Side-chain swaps in a minibinder against a Shewanella CopG-family protein

The target was a ribbon-helix-helix protein of the CopG family from Shewanella.

Target sequence: MMKKAELLKTEHMVQQIWLKNQISKINFSTGKNFLNSEVALRAWDKLDSGLVIREADLEHYISVHLSEQGIKKLVTTLRVHKKRSGKDLLQVEITDASRRRLSQIAKISGKTKKEIIDYLILNADLSEFEPIE

Starting minibinder, 87 residues: SELTPKERLELFFYKNIEEEYRREFEGEYQDEFQDMYNFYLNALDYLEDDDEDESEEELDELVEEVEEMFEEELQNMKEAYQEYLQQ

Predicted structure:
């Protein structure tokens, strides 16, 4: 597992996206991730032009505005992302009904959602998906 | 008997998320809850499926960090929502 200081120097685009999300929720759930949420918000507004922020500017923002808790959550996010980036992933939108059914199957079976999806896909009968002529 | 770190995280999220979903935040808070739920559910899925790089101790630490993040963000959202309702 990489040390905190090493992680914070990686994946700056991931960090920028994470910060944008945290700022968007600063009045709902994430305010304590910043030392002073009002100051952090104003500083972010000056920094975020909609373009990629320079790495040094982003690192400076993090060092000045994130609380100890905020830095911990950022580091955790980077650790999860590093595990995710080593996988061949597909992201799709599914209906709320399908999502709830998948959660129910996971609860009943004790399997992860990934295991259930893999099982269903690997065991699908491809002839069922052929066009009817 | 004793739960593995993955089983503990899974039980925690399913139990807490189900209860909060049934409470139904309204409007903008409902959308923000859904975003928070999806973020942590994705994190849980990756932790449950990872099988190689880390010791059991490192996985336990990461699981605990994810649990702490979710619990704190949910509590903050609940508090903000209650203040909003009282205005």
């Amino acid at each position: 597992m990489m040390k905190k200081a090493e992680l914070l120097k990686t994946e700056h685009m991931v960090q920028q996206i994470w910060l944008k999300n945290q700022i968007s929720k600063i009045n709902f759930s994430t305010g304590k991730n910043f030392l002073n949420s009002e100051v952090a918000l104003r500083a972010w507004d000056k920094l975020d032009s909609g373009l990629v922020i320079r790495e040094a500017d982003l690192e400076h923002y993090i060092s000045v505005h994130l609380s100890e808790q905020g830095i911990k959550k950022l580091v955790t996010t980077l650790r999860v992302h590093k595990k995710r980036s080593g996988k061949d992933l597909l992201q799709v939108e599914i209906t709320d009904a399908s999502r709830r059914r998948l959660s129910q199957i996971a609860k009943i079976s004790g399997k992860t959602k990934k295991e259930i999806i893999d099982y269903l896909i690997l065991n699908a009968d491809l002839s069922e998906f052929e066009p009817i002529e | 008997s004793e739960l593995t770190p993955k089983e503990r995280l899974e039980l925690f999220f399913y139990k807490n998320i189900e209860e909060e979903y049934r409470r139904e935040f309204e409007g903008e808070y409902q959308d923000e809850f859904q975003d928070m739920y999806n973020f942590y559910l994705n994190a849980l899925d990756y932790l449950e499926d990872d099988d190689e790089d880390e010791s059991e101790e490192e996985l336990d630490e990461l699981v605990e960090e994810v649990e702490e993040m979710f619990e704190e963000e949910l509590q903050n959202m609940k508090e903000a929502y209650q203040e909003y309702l009282q205005q």

All structures and effects described here came from computational prediction, and none was confirmed by experiment.

The first round made Val66Ile and Glu68Tyr in the binder's third helix, and predicted affinity decreased. Both swaps added hydrophobic bulk, but neither the variant nor the starting design could be placed reliably on the target, so no contact accounted for the drop. The starting design remained the reference.

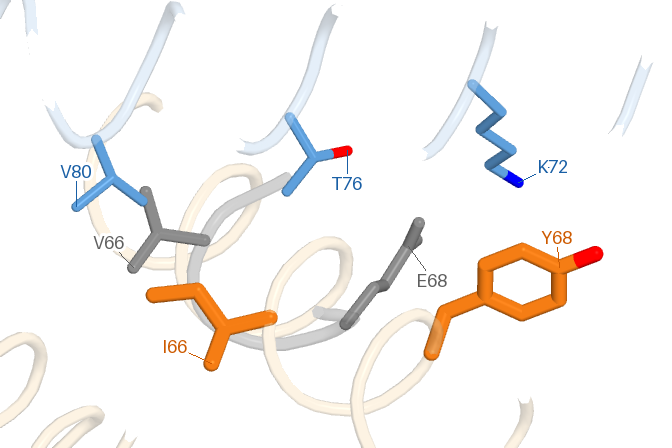
Val66Ile and Glu68Tyr with target Lys72, Thr76 and Val80; in the close-ups, old side chains are gray, new ones orange and target residues blue. Dashes in these pictures mark polar contacts in a single prediction; the text goes by what most predictions agree on, which may be fewer bonds.

Round two paired Glu72Tyr with Glu73Leu and gave what was expected to be a weaker binder. Two neighboring acids on the third helix had become an aromatic and an aliphatic residue. The binding arrangement was still uncertain, leaving the result without a structural explanation, and the swaps were dropped.

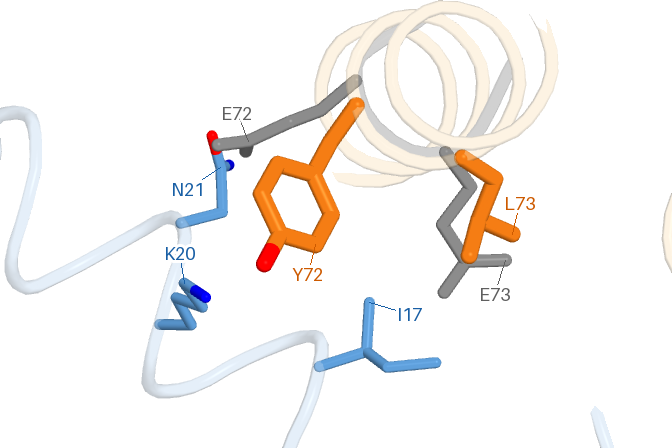
Glu72Tyr and Glu73Leu with target Ile17, Lys20 and Asn21, the old binder laid onto the new pose.

With Glu65Gln and Glu72Lys in round three, the design was less likely to bind, by the model. Again there were no dependable contacts to read. The pair removed two negative charges and added a positive one, which may have been unhelpful against a target so rich in lysine. The reference stood.

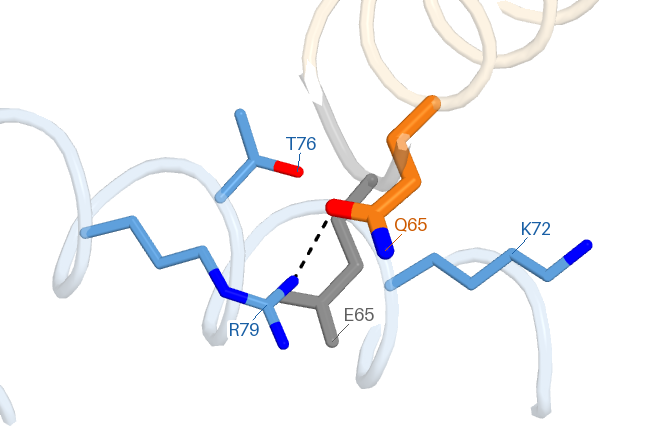
Glu65Gln with target Lys72, Thr76 and Arg79.

Round four combined Ala43Val in the second helix with Asn76Asp in the third, and predicted affinity was essentially unchanged. A slightly larger hydrophobe and one extra carboxylate did not settle the binder into a definite position. Neither swap was retained.

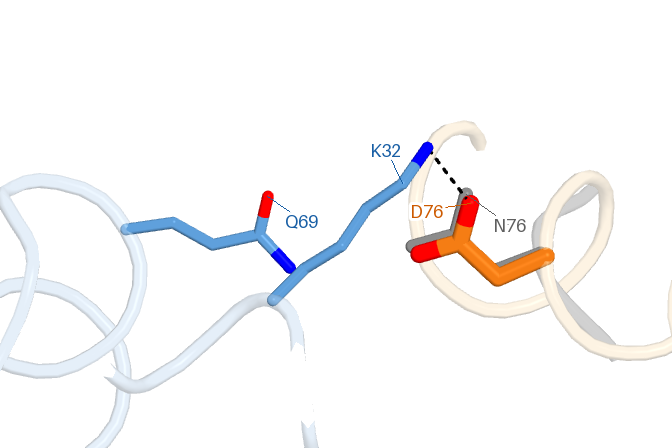
Asn76Asp with target Lys32 and Gln69, the old binder laid onto the new pose.

Round five tried Asn76Asp alongside Glu32Asp, and predicted affinity increased. A well-defined complex now emerged. The binder's Asp76 formed salt bridges with target Lys32 and Lys73 and a hydrogen bond to target Gln69, while its Asp32, on the second helix, lay against target Lys25 and Phe28. An acid between two lysines made good chemical sense, but Asn76Asp had not helped when paired with Ala43Val, so the gain may have needed both aspartates. This design became the reference.

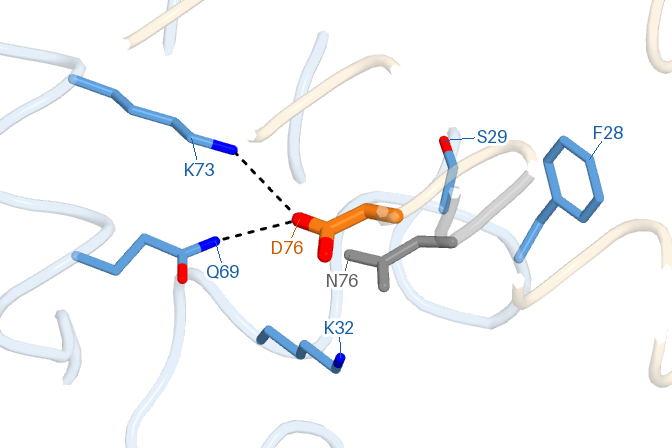
Asn76Asp with target Phe28, Ser29, Lys32, Gln69 and Lys73.

Tyr46Val and Glu73Asn, in round six, produced what was expected to be a stronger binder. Tyr46, on the binder's second helix, had rested on target Arg84; the smaller valine reached both Lys83 and Arg84, and its backbone hydrogen-bonded to target Lys87. The binder's Asn73 kept the glutamate's contact with target Lys73 and added a hydrogen bond to it. Elsewhere, binder Asp32 gained a hydrogen bond to target Ser29, while Asp76 lost its bridge to target Lys32, and Leu47 and Leu62 came away from target Lys83 and Arg79. The shorter side chains perhaps seated the helices better, and both were carried into the new reference.

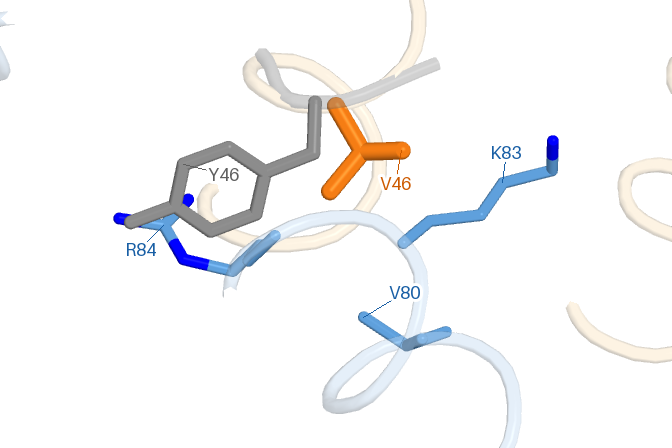
Tyr46Val with target Val80, Lys83 and Arg84, the old binder laid onto the new pose.

Round seven introduced Val46Ile and Glu48Gln, with no real change in predicted affinity. Isoleucine kept the contact with target Arg84 but lost those with Lys83 and Lys87, and the binder's loop residue 48 merely went from grazing target Lys113 to grazing Thr112. Binder Leu47 and Leu62 recovered their contacts, while Asp32 and Ala80 left target Phe28. Gains and losses apparently canceled, and the reference was kept.

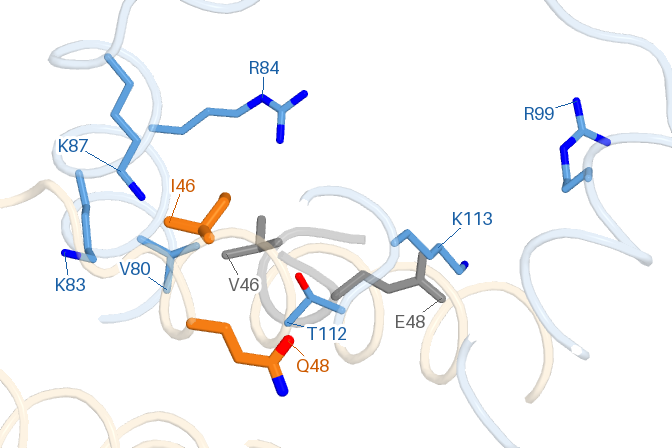
Val46Ile and Glu48Gln with target Val80, Lys83, Arg84, Lys87, Thr112 and Lys113.

In round eight, Asp32Leu and Ala80Met lowered predicted affinity. The binder's Leu32 still lay against target Lys25 and Phe28, but it could make neither the aspartate's salt bridge to Lys25 nor its hydrogen bond to Ser29. Binder Met80 touched target Phe28 just as alanine had. The missing polar bonds were the likelier cause, and the variant was set aside.

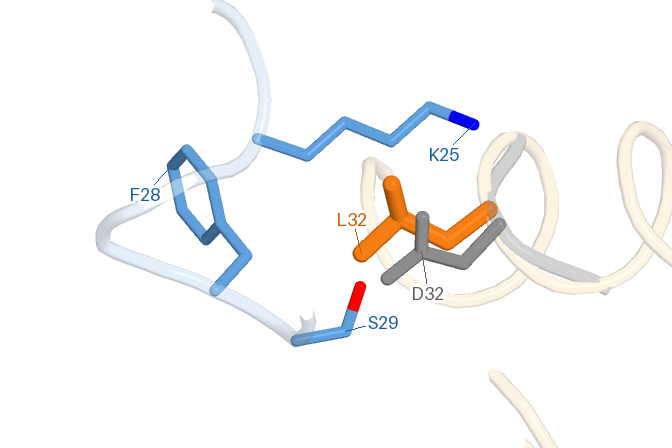
Asp32Leu with target Lys25, Phe28 and Ser29.

Round nine made Asp45Glu and Val46Tyr, and the design was much less likely to bind, by the model. In the reference, binder Asp45 formed a salt bridge with target Arg84, beside the contacts of Val46. With both side chains enlarged, the complex was no longer well defined. Tyrosine had allowed a clear complex in round five, so the longer acid, or crowding between the two, may have been responsible. Both swaps were discarded.

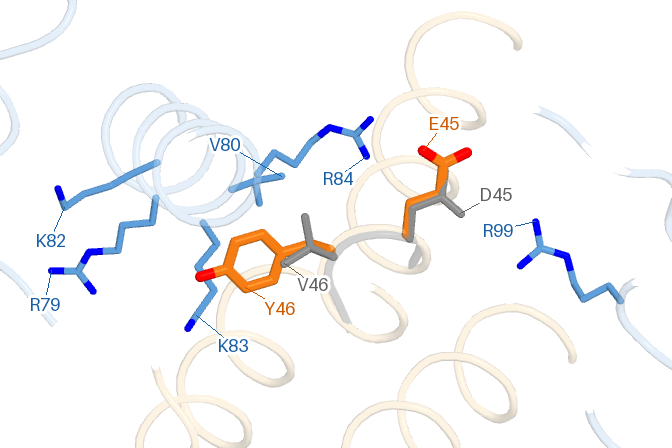
Val46Tyr and Asp45Glu with target Val80, Lys83 and Arg84, the variant laid onto the earlier design's pose.

Asp32Val and Met69Leu followed in round ten and were expected to weaken binding. The binder's Val32 kept only a nonpolar contact with target Lys25, giving up the salt bridge, the bond to Ser29 and the contact with Phe28, which binder Ala80 also lost. Leu69 sat against target Lys73 and Thr76 as methionine had. As in round eight, the evidence pointed toward the loss of the carboxylate, and the reference did not change.

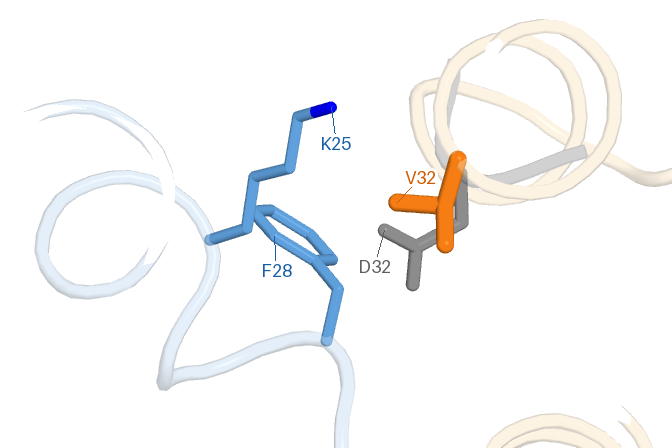
Asp32Val with target Lys25 and Phe28.

Round eleven brought Asp51Ser and Asp76Trp, and predicted affinity fell sharply. The binder's loop position 51 had no consistent partner with either residue. Trp76 leaned on target Lys32 but gave up the hydrogen bond to Gln69 and the salt bridge to Lys73, and the bridge from binder Glu72 to target Lys72 went too. A large ring seemed a poor substitute for a small acid in this polar, basic patch. Neither swap was kept.

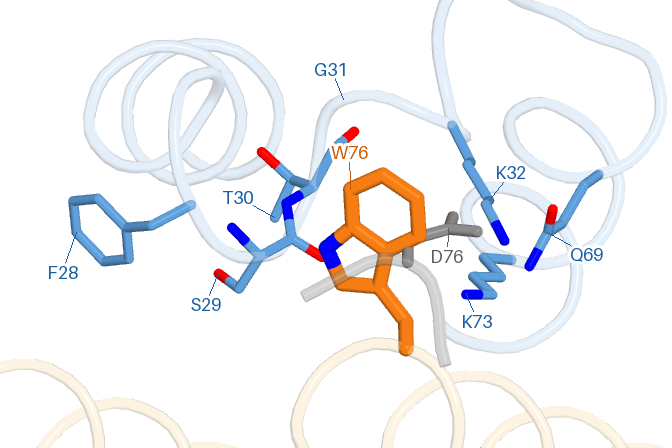
Asp76Trp with target Ser29, Lys32, Gln69 and Lys73.

The design from round twelve, with Glu61Met and Glu79Trp, was expected to be a far weaker binder. Both sites lay on the binder's third helix. Met61 touched target Met1 as the glutamate had, whereas Trp79 only brushed target Lys32, with which Glu79 had formed a salt bridge. Binder Glu65 also lost its packing against target Arg79. The broken bridge was the most plausible culprit, and the reference stayed.

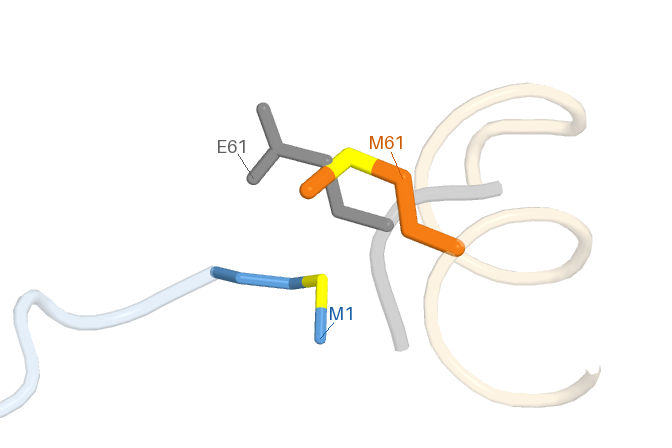
Glu61Met with target Met1.

Round thirteen tested Glu65Asp and Met69Arg, which greatly decreased predicted affinity. The binder's Glu65 had lain along target Thr76 and Arg79, forming a salt bridge with the latter, and Met69 had covered target Lys73 and Thr76. The variant could not be positioned with any certainty. Aspartate may have been too short to reach, and arginine may have been repelled by the nearby lysine, but the two effects could not be separated. The pair was rejected.

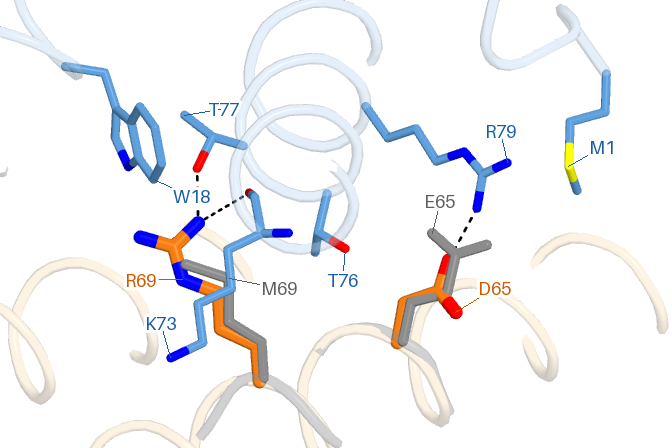
Met69Arg and Glu65Asp with target Lys73, Thr76, Thr77 and Arg79.

After Phe39Leu and Glu79Leu in round fourteen, binding was far less likely, by the model. Phe39, on the binder's second helix, had covered target Thr77 and Val80, an uncharged spot on a charged face, and Glu79 had paired with target Lys32. No reliable complex remained. Reduced hydrophobic coverage, the lost charge or both could have done this, and the original residues were retained.

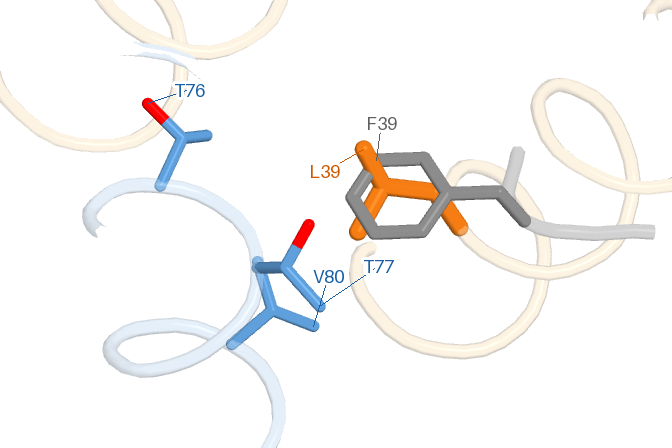
Phe39Leu with target Thr76, Thr77 and Val80.

Round fifteen put Asp51Ser together with Glu79Trp, and predicted affinity dropped steeply. The binding arrangement again became uncertain. Since binder Asp51 had no lasting contact to lose, suspicion fell on the bridge from Glu79 to target Lys32. Every variant lacking that glutamate had fared much worse, though always with a second swap present. The reference held.

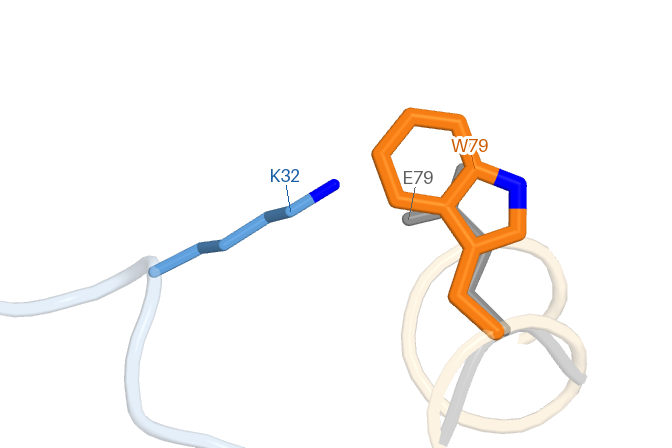
Glu79Trp with target Lys32, the variant laid onto the earlier design's pose.

Round sixteen made two reversions, Asp32Glu and Val46Tyr, and the result was expected to bind more weakly. The binder's Glu32 still hydrogen-bonded to target Ser29 but lost Lys25 and Phe28, suggesting that length mattered here as well as charge. Tyr46 touched only target Lys83, without valine's contact with Arg84 or its backbone bond to Lys87. The shorter residues stayed in the reference.

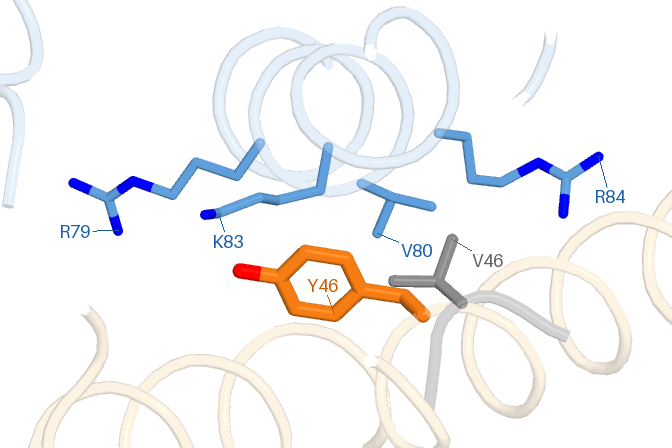
Val46Tyr with target Arg79, Val80, Lys83 and Arg84.

Tyr29Arg and Glu61Arg, in round seventeen, left the design about as likely to bind as before, by the model. Arg29, in a binder loop, met target Phe28 as tyrosine had, and Arg61 kept the contact with target Met1. Added positive charge was apparently tolerated where the partners were nonpolar and no salt bridge was at stake. With nothing gained, the swaps were not adopted.

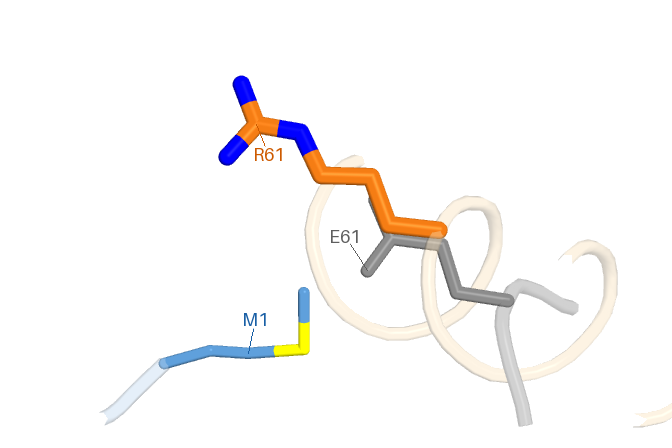
Glu61Arg with target Met1.

Round eighteen made Glu28Leu and Asn42Leu, and predicted affinity increased greatly. Asn42, on the binder's second helix, had offered a backbone hydrogen bond to target Arg84; leucine instead nestled against Val80, His81 and Arg84, extending the nonpolar patch beside binder Phe39. The binder's loop residue 28 lost its contact with target Phe28 and found no stable replacement. Binder Tyr29 moved from target Phe28 to Ser29, Asp32 lost its packing against target Lys25 and Phe28 while keeping its polar bonds, and Leu62 returned to target Arg79. Leu42 looked like the main contributor, although it was not tested alone. Both swaps entered the reference.

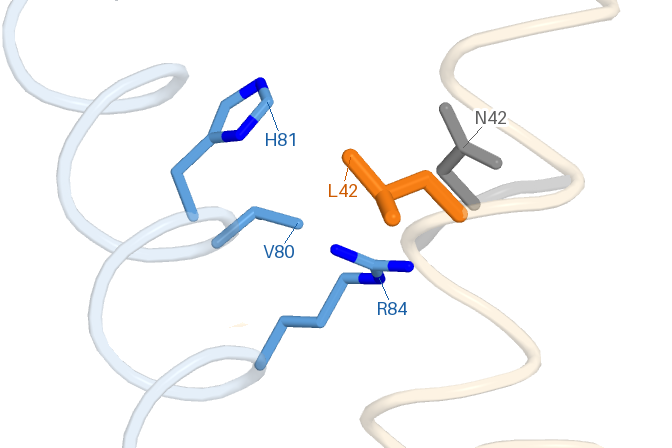
Asn42Leu with target Val80, His81 and Arg84.

Round nineteen combined Glu54Gln with Asp76Ser and gave what was expected to be a much weaker binder. Gln54, in a binder loop, still touched target Lys83 but could not form the salt bridge. Ser76 only skimmed target Ser29 and Gln69, losing the hydrogen bond to Gln69 and the bridge to Lys73. Binder Tyr29 left target Ser29, and Glu61 picked up target Met1. Even compact, polar replacements apparently could not make up for two lost charge pairs, and the swaps were dropped.

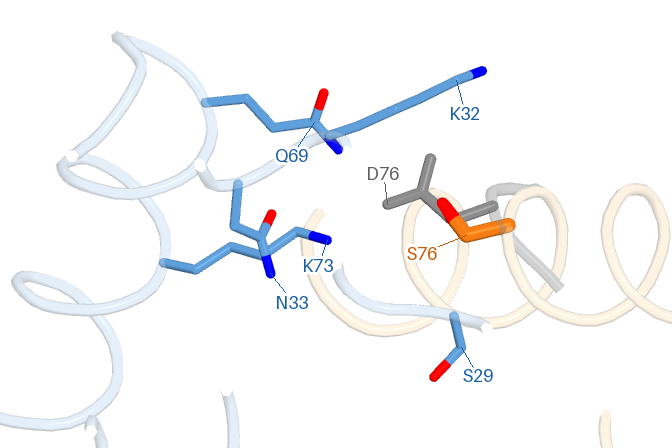
Asp76Ser with target Ser29, Lys32, Gln69 and Lys73.

The best design overall was the one from round eighteen, carrying Glu28Leu, Glu32Asp, Asn42Leu, Tyr46Val, Glu73Asn and Asn76Asp. It had a well-defined modeled interface and was expected to be a far stronger binder than the starting design.

Final sequence: SELTPKERLELFFYKNIEEEYRREFEGLYQDDFQDMYNFYLLALDVLEDDDEDESEEELDELVEEVEEMFEENLQDMKEAYQEYLQQ

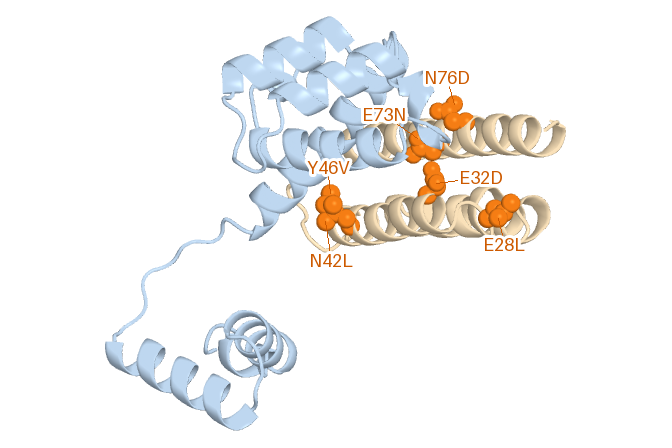
The whole final complex, with the target pale blue, the binder pale orange and the side chains that differ from the start as orange spheres.

The predictions favored a binder that laid two helices across this basic, mostly helical surface, with acids positioned to meet its positive charges. Binder Asp32 and Asp35 paired with target Lys25, and hydrogen-bonded to target Ser29 and Asn21, respectively. Binder Glu54 paired with target Lys83, Glu65 with Arg79, Glu72 with Lys72, Asp76 with Lys73 and Glu79 with Lys32. The best-supported preferences were a short acid at binder positions 32 and 76 and glutamate at 79, with the caveat that swaps always came in pairs.

Among those charges, the predictions favored nonpolar side chains of suitable size: binder Phe39 over target Thr77 and Val80, Leu42 against Val80, His81 and Arg84, and Met69 over Lys73 and Thr76. At binder position 46, a compact aliphatic residue near target Lys83 and Arg84 appeared preferable to tyrosine, and at 73 a neutral amide could hydrogen-bond to target Lys73. Contacts with target Phe28 seemed dispensable, and binder positions 29 and 61 were permissive. What the predictions argued against was trading a paired acid for a hydrophobic or neutral residue, changing the length of an acid that already reached its partner, or putting a positive charge opposite the target's lysines.